Researcher: The target is a DUF1642 domain-containing protein from Bradyrhizobium: MPVTFKDILQAFEFADVSGGMGECHTFVCRQTGKIYYQFDDDSLQDLEEDELPDDIEDEAKYLRIPNSRDFDLGKPLVIAFVRELLPDDLDEVRYFFSKRGAYQKFKALLSRRRAIGAWHDYRNKATERALRDWCEVHSIEIVD

The starting antibody Fv is: VH: EVTLKESGPALVKPTQTLTLTCTFSGGILLLNLVVAGWIRQPPGKALEWLANILGKKEKVYNPSLKNRLTISKDTSKNQVVLTMTNMDPVDTATYYCARFRNLAFSVWGQGTMVTVSS VL: DIQMTQSPSSLSASVGDRVTITCLASEDINKALAWYQQKPGKAPKLLIYAADKLQSGVPSRFSGSGSGTDYTLTISSLQPEDFATYYCQQSRKIPLTFGGGTKVEIK

Here is the predicted structure of the unmutated complex.
Amino acid sequence: MPVTFKDILQAFEFADVSGGMGECHTFVCRQTGKIYYQFDDDSLQDLEEDELPDDIEDEAKYLRIPNSRDFDLGKPLVIAFVRELLPDDLDEVRYFFSKRGAYQKFKALLSRRRAIGAWHDYRNKATERALRDWCEVHSIEIVD
Amino acid sequence: EVTLKESGPALVKPTQTLTLTCTFSGGILLLNLVVAGWIRQPPGKALEWLANILGKKEKVYNPSLKNRLTISKDTSKNQVVLTMTNMDPVDTATYYCARFRNLAFSVWGQGTMVTVSS
Amino acid sequence: DIQMTQSPSSLSASVGDRVTITCLASEDINKALAWYQQKPGKAPKLLIYAADKLQSGVPSRFSGSGSGTDYTLTISSLQPEDFATYYCQQSRKIPLTFGGGTKVEIK
């Protein structure tokens, strides 16, 4: 069954920000394309509109949707962005990652260069490509 | 422009474990965002897909060989590694690594010939 | 598993000929099909992806067509450097599978 790419992206983004609400894992049913949300907090799980299948851990039936940590969209993506769009800052940014607080320093640099928007666009495109590649690797047919 | 190069032993004895390494070079490499795969070709025969990997955990294997294959990435070395256990003379083949994109293998390594013989 | 059947298994043609190679999938693969060229002792080279999209750097004399289960690679005017074996490959369903190959020989 085809699955909507928007729903996969939405599930990815939700799982990525769920840290303040406890862990959330998202799954797509290989046969139906339906997406399920699994929370470690029973109260949140009880509020979820779609009941979690009893066999959600069956990897032959359900495929877990990755999160940003699974793709390591951190330092390597920052370096790629800086090399392409802020090349004069490349050595400084590499130095940030030899120290604590690299992302805080990177965000400050983006502000000084008026490049926050460009970074967000770059990261969003990379995320979408990664999720489309994930669908391709698993032979998940998608519709836009 | 990305280039790929396979490395590993040319000769393996039956029952031994084969380890092949694919080294990615050229351009800006975001190896965890690159889908990499392994394909083999016995001498004079058709190509056979073995495995694909995306990121750290997204691995798919040819089901007929799943119990014998492990694919992994070492991003610190820009490498993708294939391990195949219990080698047999029928596994004699040229082994290729390749980049998978748009549902196709768009860039290939040169291949490495592995002979399995006592 | 989706079986990919190529025909012919070999052919001889002259420089300038139009060459057509066919690939039959055992089930609908919805254009998830690629074509590769392989010369002796060399790695395969991608020619066509998504059934009909030409890979960057590939000469325009190569074209792909088809849908469902039936797919075709066409070389509009065969050149001496096109002597090779050609493979189709489906990406619709795991395992990814290749056709048996079509060897193109210069007459």

Modeller: All structures and outcomes here are computed predictions, not measurements.

Researcher: Numbering each chain sequentially, what do heavy-chain p.Leu30Ile and p.Lys57Tyr do together?

Modeller: This mutant is predicted to bind far more weakly, so the start remains the current lead. Leu30 in CDR-H1 rests against target Pro76, Leu77 and Ala80, while Lys57 in CDR-H2 forms a salt bridge with target Asp70, despite lying near target Arg64. Shifted branching or the lost charge could matter, but the mutant has no reliable pose, and neither change is isolated.

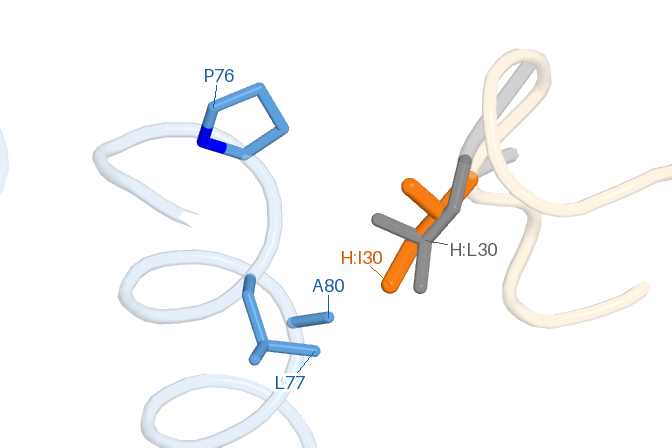
Heavy-chain p.Leu30Ile is shown with the old side chain gray, the new one orange, and target Pro76, Leu77 and Ala80 blue. The close-ups each come from a single predicted structure, whose polar contacts are dashed; the text counts only contacts that most of the models share.

Researcher: What about heavy-chain p.Leu29Glu in CDR-H1?

Modeller: It is expected to enhance affinity and becomes the current lead. Leucine has no consistent target contact, whereas glutamate lies against target Arg83 and forms a salt bridge. That charge pairing probably outweighs the loss of a hydrogen bond between heavy-chain Asn32 and target Asp72.

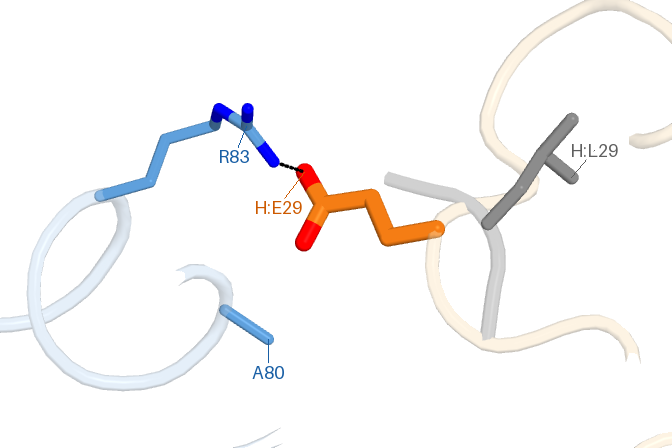
Heavy-chain p.Leu29Glu appears with target Ala80 and Arg83.

Researcher: And heavy-chain p.Glu58Phe in CDR-H2?

Modeller: It is computed to be strongly unfavorable. Glu58 nestles against target Pro66 and Trp134 and hydrogen-bonds to target Trp134 and His138. The mutant cannot be placed confidently, plausibly because phenylalanine adds bulk and cannot make those bonds.

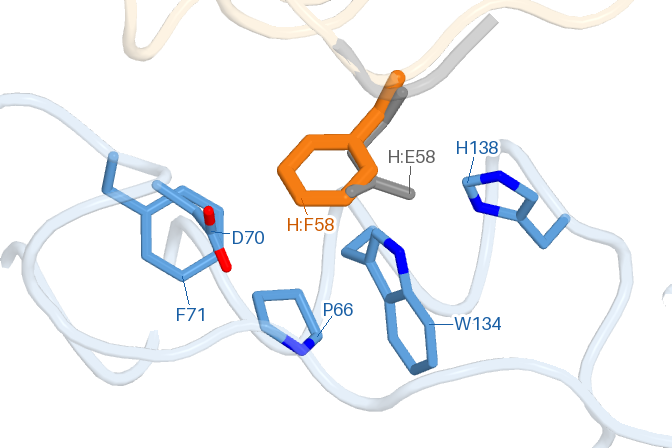
Heavy-chain p.Glu58Phe is drawn with target Pro66, Trp134 and His138.

Researcher: How does heavy-chain p.Glu29Thr with p.Leu33Asn fare?

Modeller: The pair is predicted to bind much worse. It removes the charge that pairs with target Arg83 and puts a polar amide where Leu33, also in CDR-H1, meets target Phe71 and Leu73. No dependable pose emerges, and either change could be responsible.

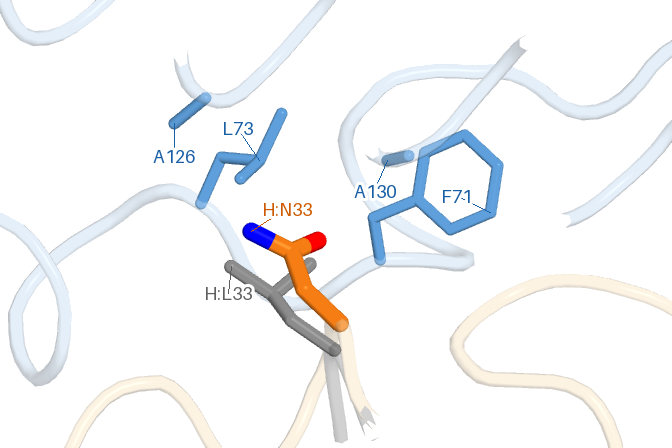
Heavy-chain p.Leu33Asn is overlaid on the earlier pose near target Phe71 and Leu73.

Researcher: What happens with heavy-chain p.Leu103Gly in CDR-H3?

Modeller: It is expected to reduce affinity. Leu103 leans on target Glu136 and hydrogen-bonds to it through the backbone, whereas glycine only grazes it. Light-chain Ser91 gains a backbone hydrogen bond to target Ser139, apparently too little to compensate.

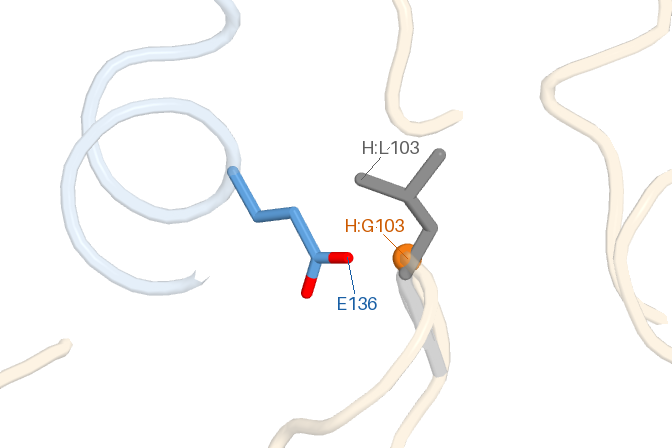
Heavy-chain p.Leu103Gly is shown beside target Glu136.

Researcher: And light-chain p.Leu96His in CDR-L3?

Modeller: This change is computed to be favorable and joins heavy-chain Glu29 in the current lead. Leucine makes no lasting target contact, and histidine just brushes target Ser139. So faint a contact does not explain the gain.

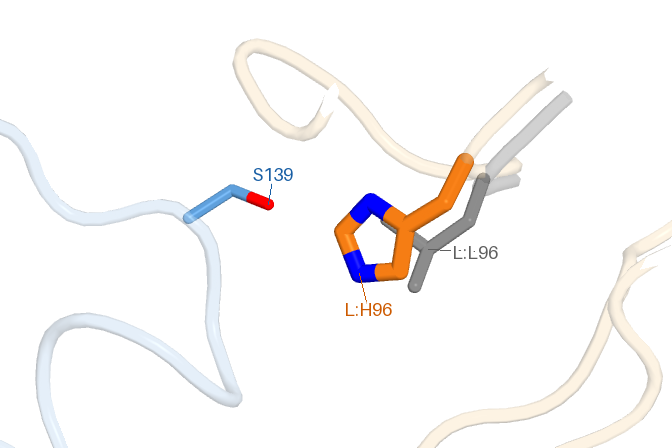
Light-chain p.Leu96His is shown beside target Ser139.

Researcher: What does heavy-chain p.Leu54Arg do in CDR-H2?

Modeller: The mutant is predicted to bind far more weakly. Leu54 sits against target Phe71, Asp133 and Trp134, and with arginine there is no trustworthy pose. Despite the nearby aspartate, this largely aromatic patch seems to prefer a nonpolar partner.

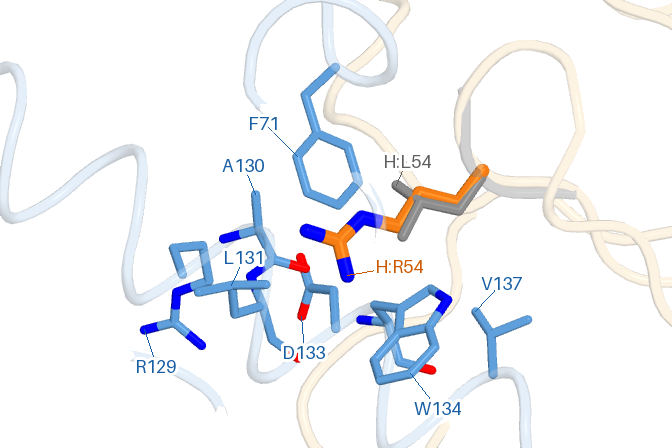
Heavy-chain p.Leu54Arg is overlaid on the earlier pose among target Phe71, Arg129, Asp133 and Trp134.

Researcher: How about heavy-chain p.Asn32Asp in CDR-H1?

Modeller: It is predicted to bind worse. In the current lead, Asn32 only skims target Phe71 and Asp72. Aspartate has much the same shape but brings a negative charge close to that Asp72, which suggests repulsion.

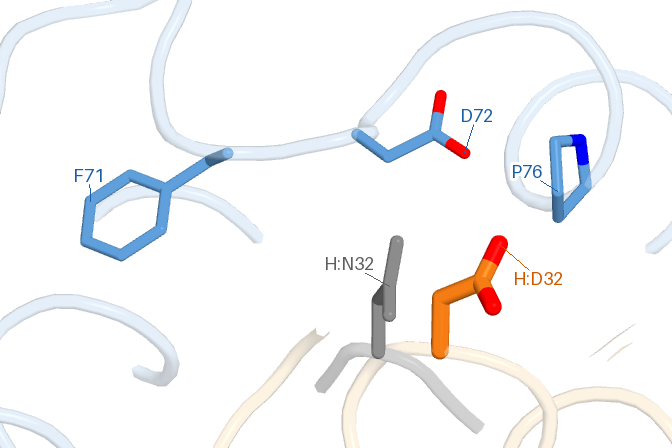
Heavy-chain p.Asn32Asp appears with target Phe71, Asp72 and Pro76.

Researcher: And heavy-chain p.Leu54Asn?

Modeller: That is expected to reduce affinity sharply. Leucine's packing against target Phe71, Asp133 and Trp134 gives way to an uncertain pose. Asparagine is neutral and near leucine's size, so together with the arginine result, this points to a need for hydrophobic surface here.

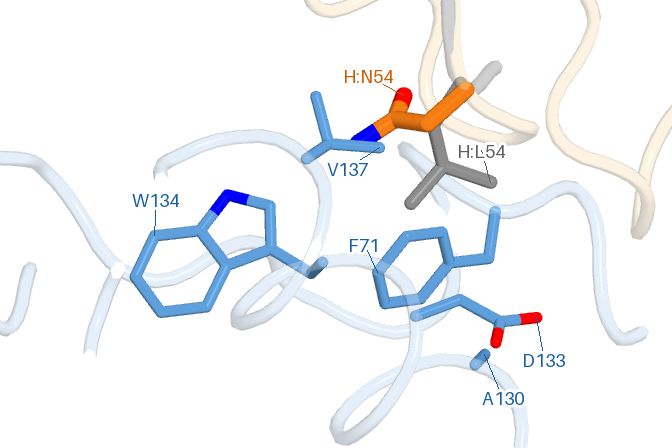
Heavy-chain p.Leu54Asn is overlaid on the earlier pose near target Phe71, Asp133 and Trp134.

Researcher: What about heavy-chain p.Gly27Phe with light-chain p.Ile94Leu?

Modeller: This mutant is predicted to bind more tightly, and both changes enter the current lead. Position 27 in CDR-H1 has no persistent target contact before or after. In CDR-L3, Ile94 only grazes target Val137 and Ser139, while Leu94 settles against target His138. That packing may help, but the two effects cannot be separated.

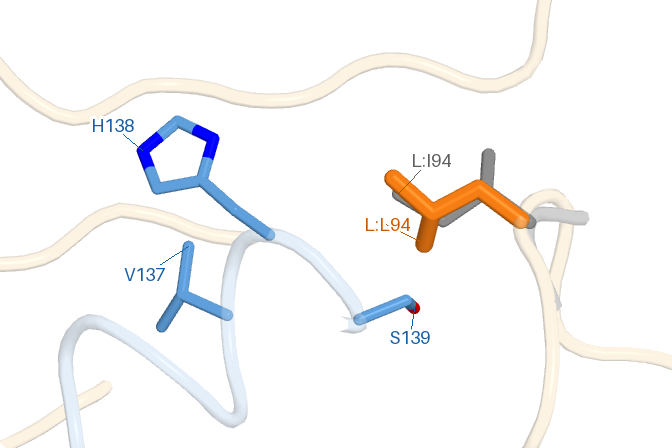
Light-chain p.Ile94Leu is drawn with target Val137, His138 and Ser139.

Researcher: And heavy-chain p.Glu58Met with light-chain p.Asn30His?

Modeller: The combination is computed to be highly unfavorable. Methionine cannot reproduce glutamate's hydrogen bonds to target Trp134 and His138, and histidine replaces a CDR-L1 asparagine that hydrogen-bonds to target Glu141. The mutant's placement is unreliable, and either change or both could be at fault.

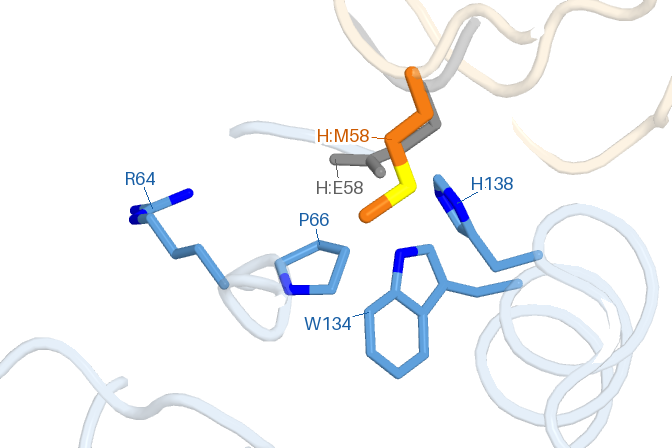
Heavy-chain p.Glu58Met is overlaid on the earlier pose near target Pro66, Trp134 and His138.

Researcher: How does heavy-chain p.Leu31Phe in CDR-H1 fare?

Modeller: It is expected to enhance affinity and is kept in the current lead. Neither side chain steadily touches the target. However, heavy-chain Glu29 now reaches target Ala80, and heavy-chain Asn32 gains a hydrogen bond to the backbone of target Phe71. The ring may act indirectly, by adjusting the loop.

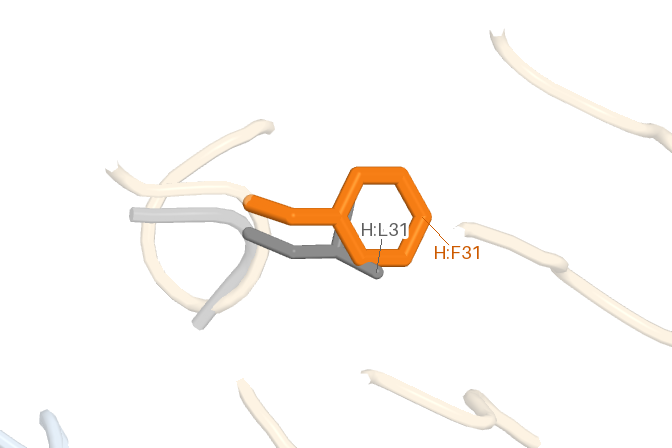
Heavy-chain p.Leu31Phe is shown with no target residue near enough to draw.

Researcher: What does heavy-chain p.Leu33Tyr do?

Modeller: The mutant is predicted to bind much worse. Leucine contacts target Phe71 and Leu73, whereas tyrosine contacts target Leu73 and Leu77 and hydrogen-bonds to the backbone of target Asp72. Meanwhile, heavy-chain Leu30 loses its packing against target Pro76 and Leu77, and heavy-chain Asn32 loses its bond to target Phe71. The larger ring seems to make its contacts at its neighbors' expense.

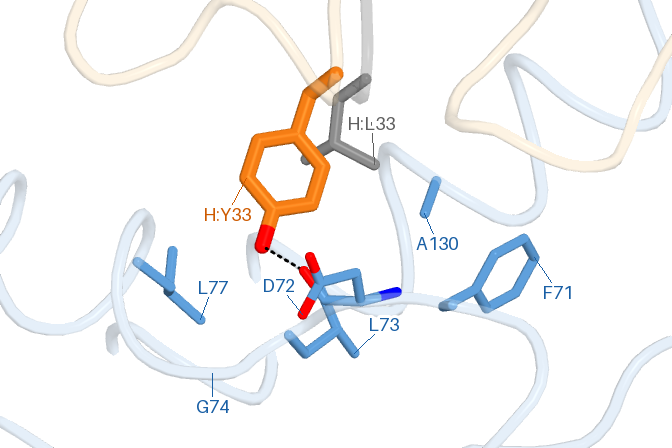
Heavy-chain p.Leu33Tyr appears with target Phe71, Asp72, Leu73 and Leu77.

Researcher: And heavy-chain p.Leu103Tyr?

Modeller: It is computed to be unfavorable. Tyrosine keeps leucine's contacts with target Glu136 and adds a hydrogen bond to the backbone of target Ile140. Light-chain Ser91 gains a backbone bond to target Ser139, while heavy-chain Glu29 loses touch with target Ala80. These contacts do not clearly explain the decline.

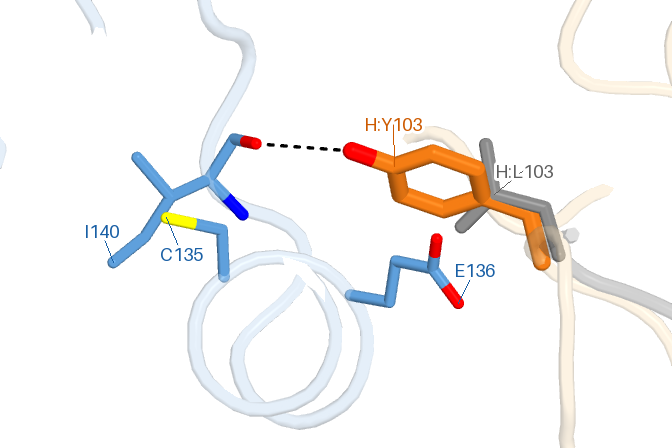
Heavy-chain p.Leu103Tyr is drawn with target Cys135, Glu136 and Ile140.

Researcher: What about heavy-chain p.Asn32Tyr with p.Glu58Phe?

Modeller: The pair is predicted to bind far more weakly. It replaces Asn32, which bonds to target Phe71 and rests on target Asp72, and Glu58, which bonds to target Trp134 and His138. No credible pose results. Phe58 was already very costly alone, so the effect of Tyr32 is unknown.

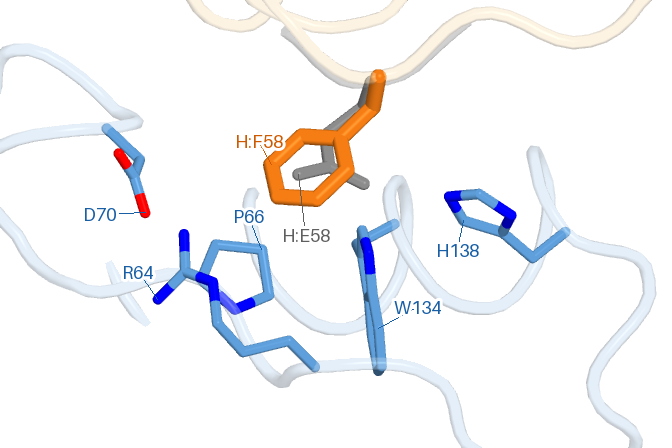
Heavy-chain p.Glu58Phe is overlaid on the earlier pose near target Pro66, Trp134 and His138.

Researcher: Which design ranks highest overall?

Modeller: The one with heavy-chain p.Gly27Phe, p.Leu29Glu and p.Leu31Phe, plus light-chain p.Ile94Leu and p.Leu96His. It is predicted to bind far better than the start, with a confidently modelled interface.

Its sequence is: VH: EVTLKESGPALVKPTQTLTLTCTFSGFIELFNLVVAGWIRQPPGKALEWLANILGKKEKVYNPSLKNRLTISKDTSKNQVVLTMTNMDPVDTATYYCARFRNLAFSVWGQGTMVTVSS VL: DIQMTQSPSSLSASVGDRVTITCLASEDINKALAWYQQKPGKAPKLLIYAADKLQSGVPSRFSGSGSGTDYTLTISSLQPEDFATYYCQQSRKLPHTFGGGTKVEIK

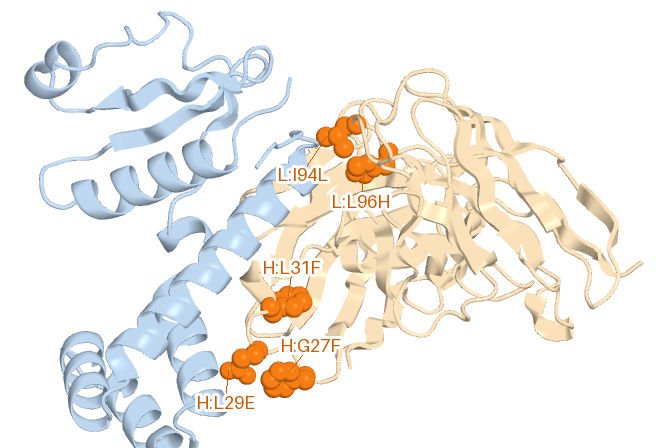
The whole complex shows the target pale blue, the binder pale orange, and side chains that differ from the start as orange spheres.

Researcher: What does this target want from a binder?

Modeller: The predictions favor heavy-chain leucines at 30, 33 and 54 against the nonpolar surface around target Phe71, Leu73, Leu77 and Trp134, and another at 103 against target Glu136. They also favor matched polar partners: heavy-chain Glu29 for target Arg83, heavy-chain Glu58 for target Trp134 and His138, and neutral heavy-chain Asn32 beside target Asp72.

Light-chain Leu94 covers target His138, while light-chain Asn30 and Arg92 engage target Glu141, though none is varied alone. Heavy-chain Phe31 and light-chain His96 are favored despite little direct contact.

On the heavy chain, the predictions argue against polar or charged residues at 54, nonpolar ones at 58, negative charge at 32, a bulky ring at 33, and glycine or tyrosine at 103. An added hydrogen bond does not by itself improve predicted binding, especially when neighboring packing is lost.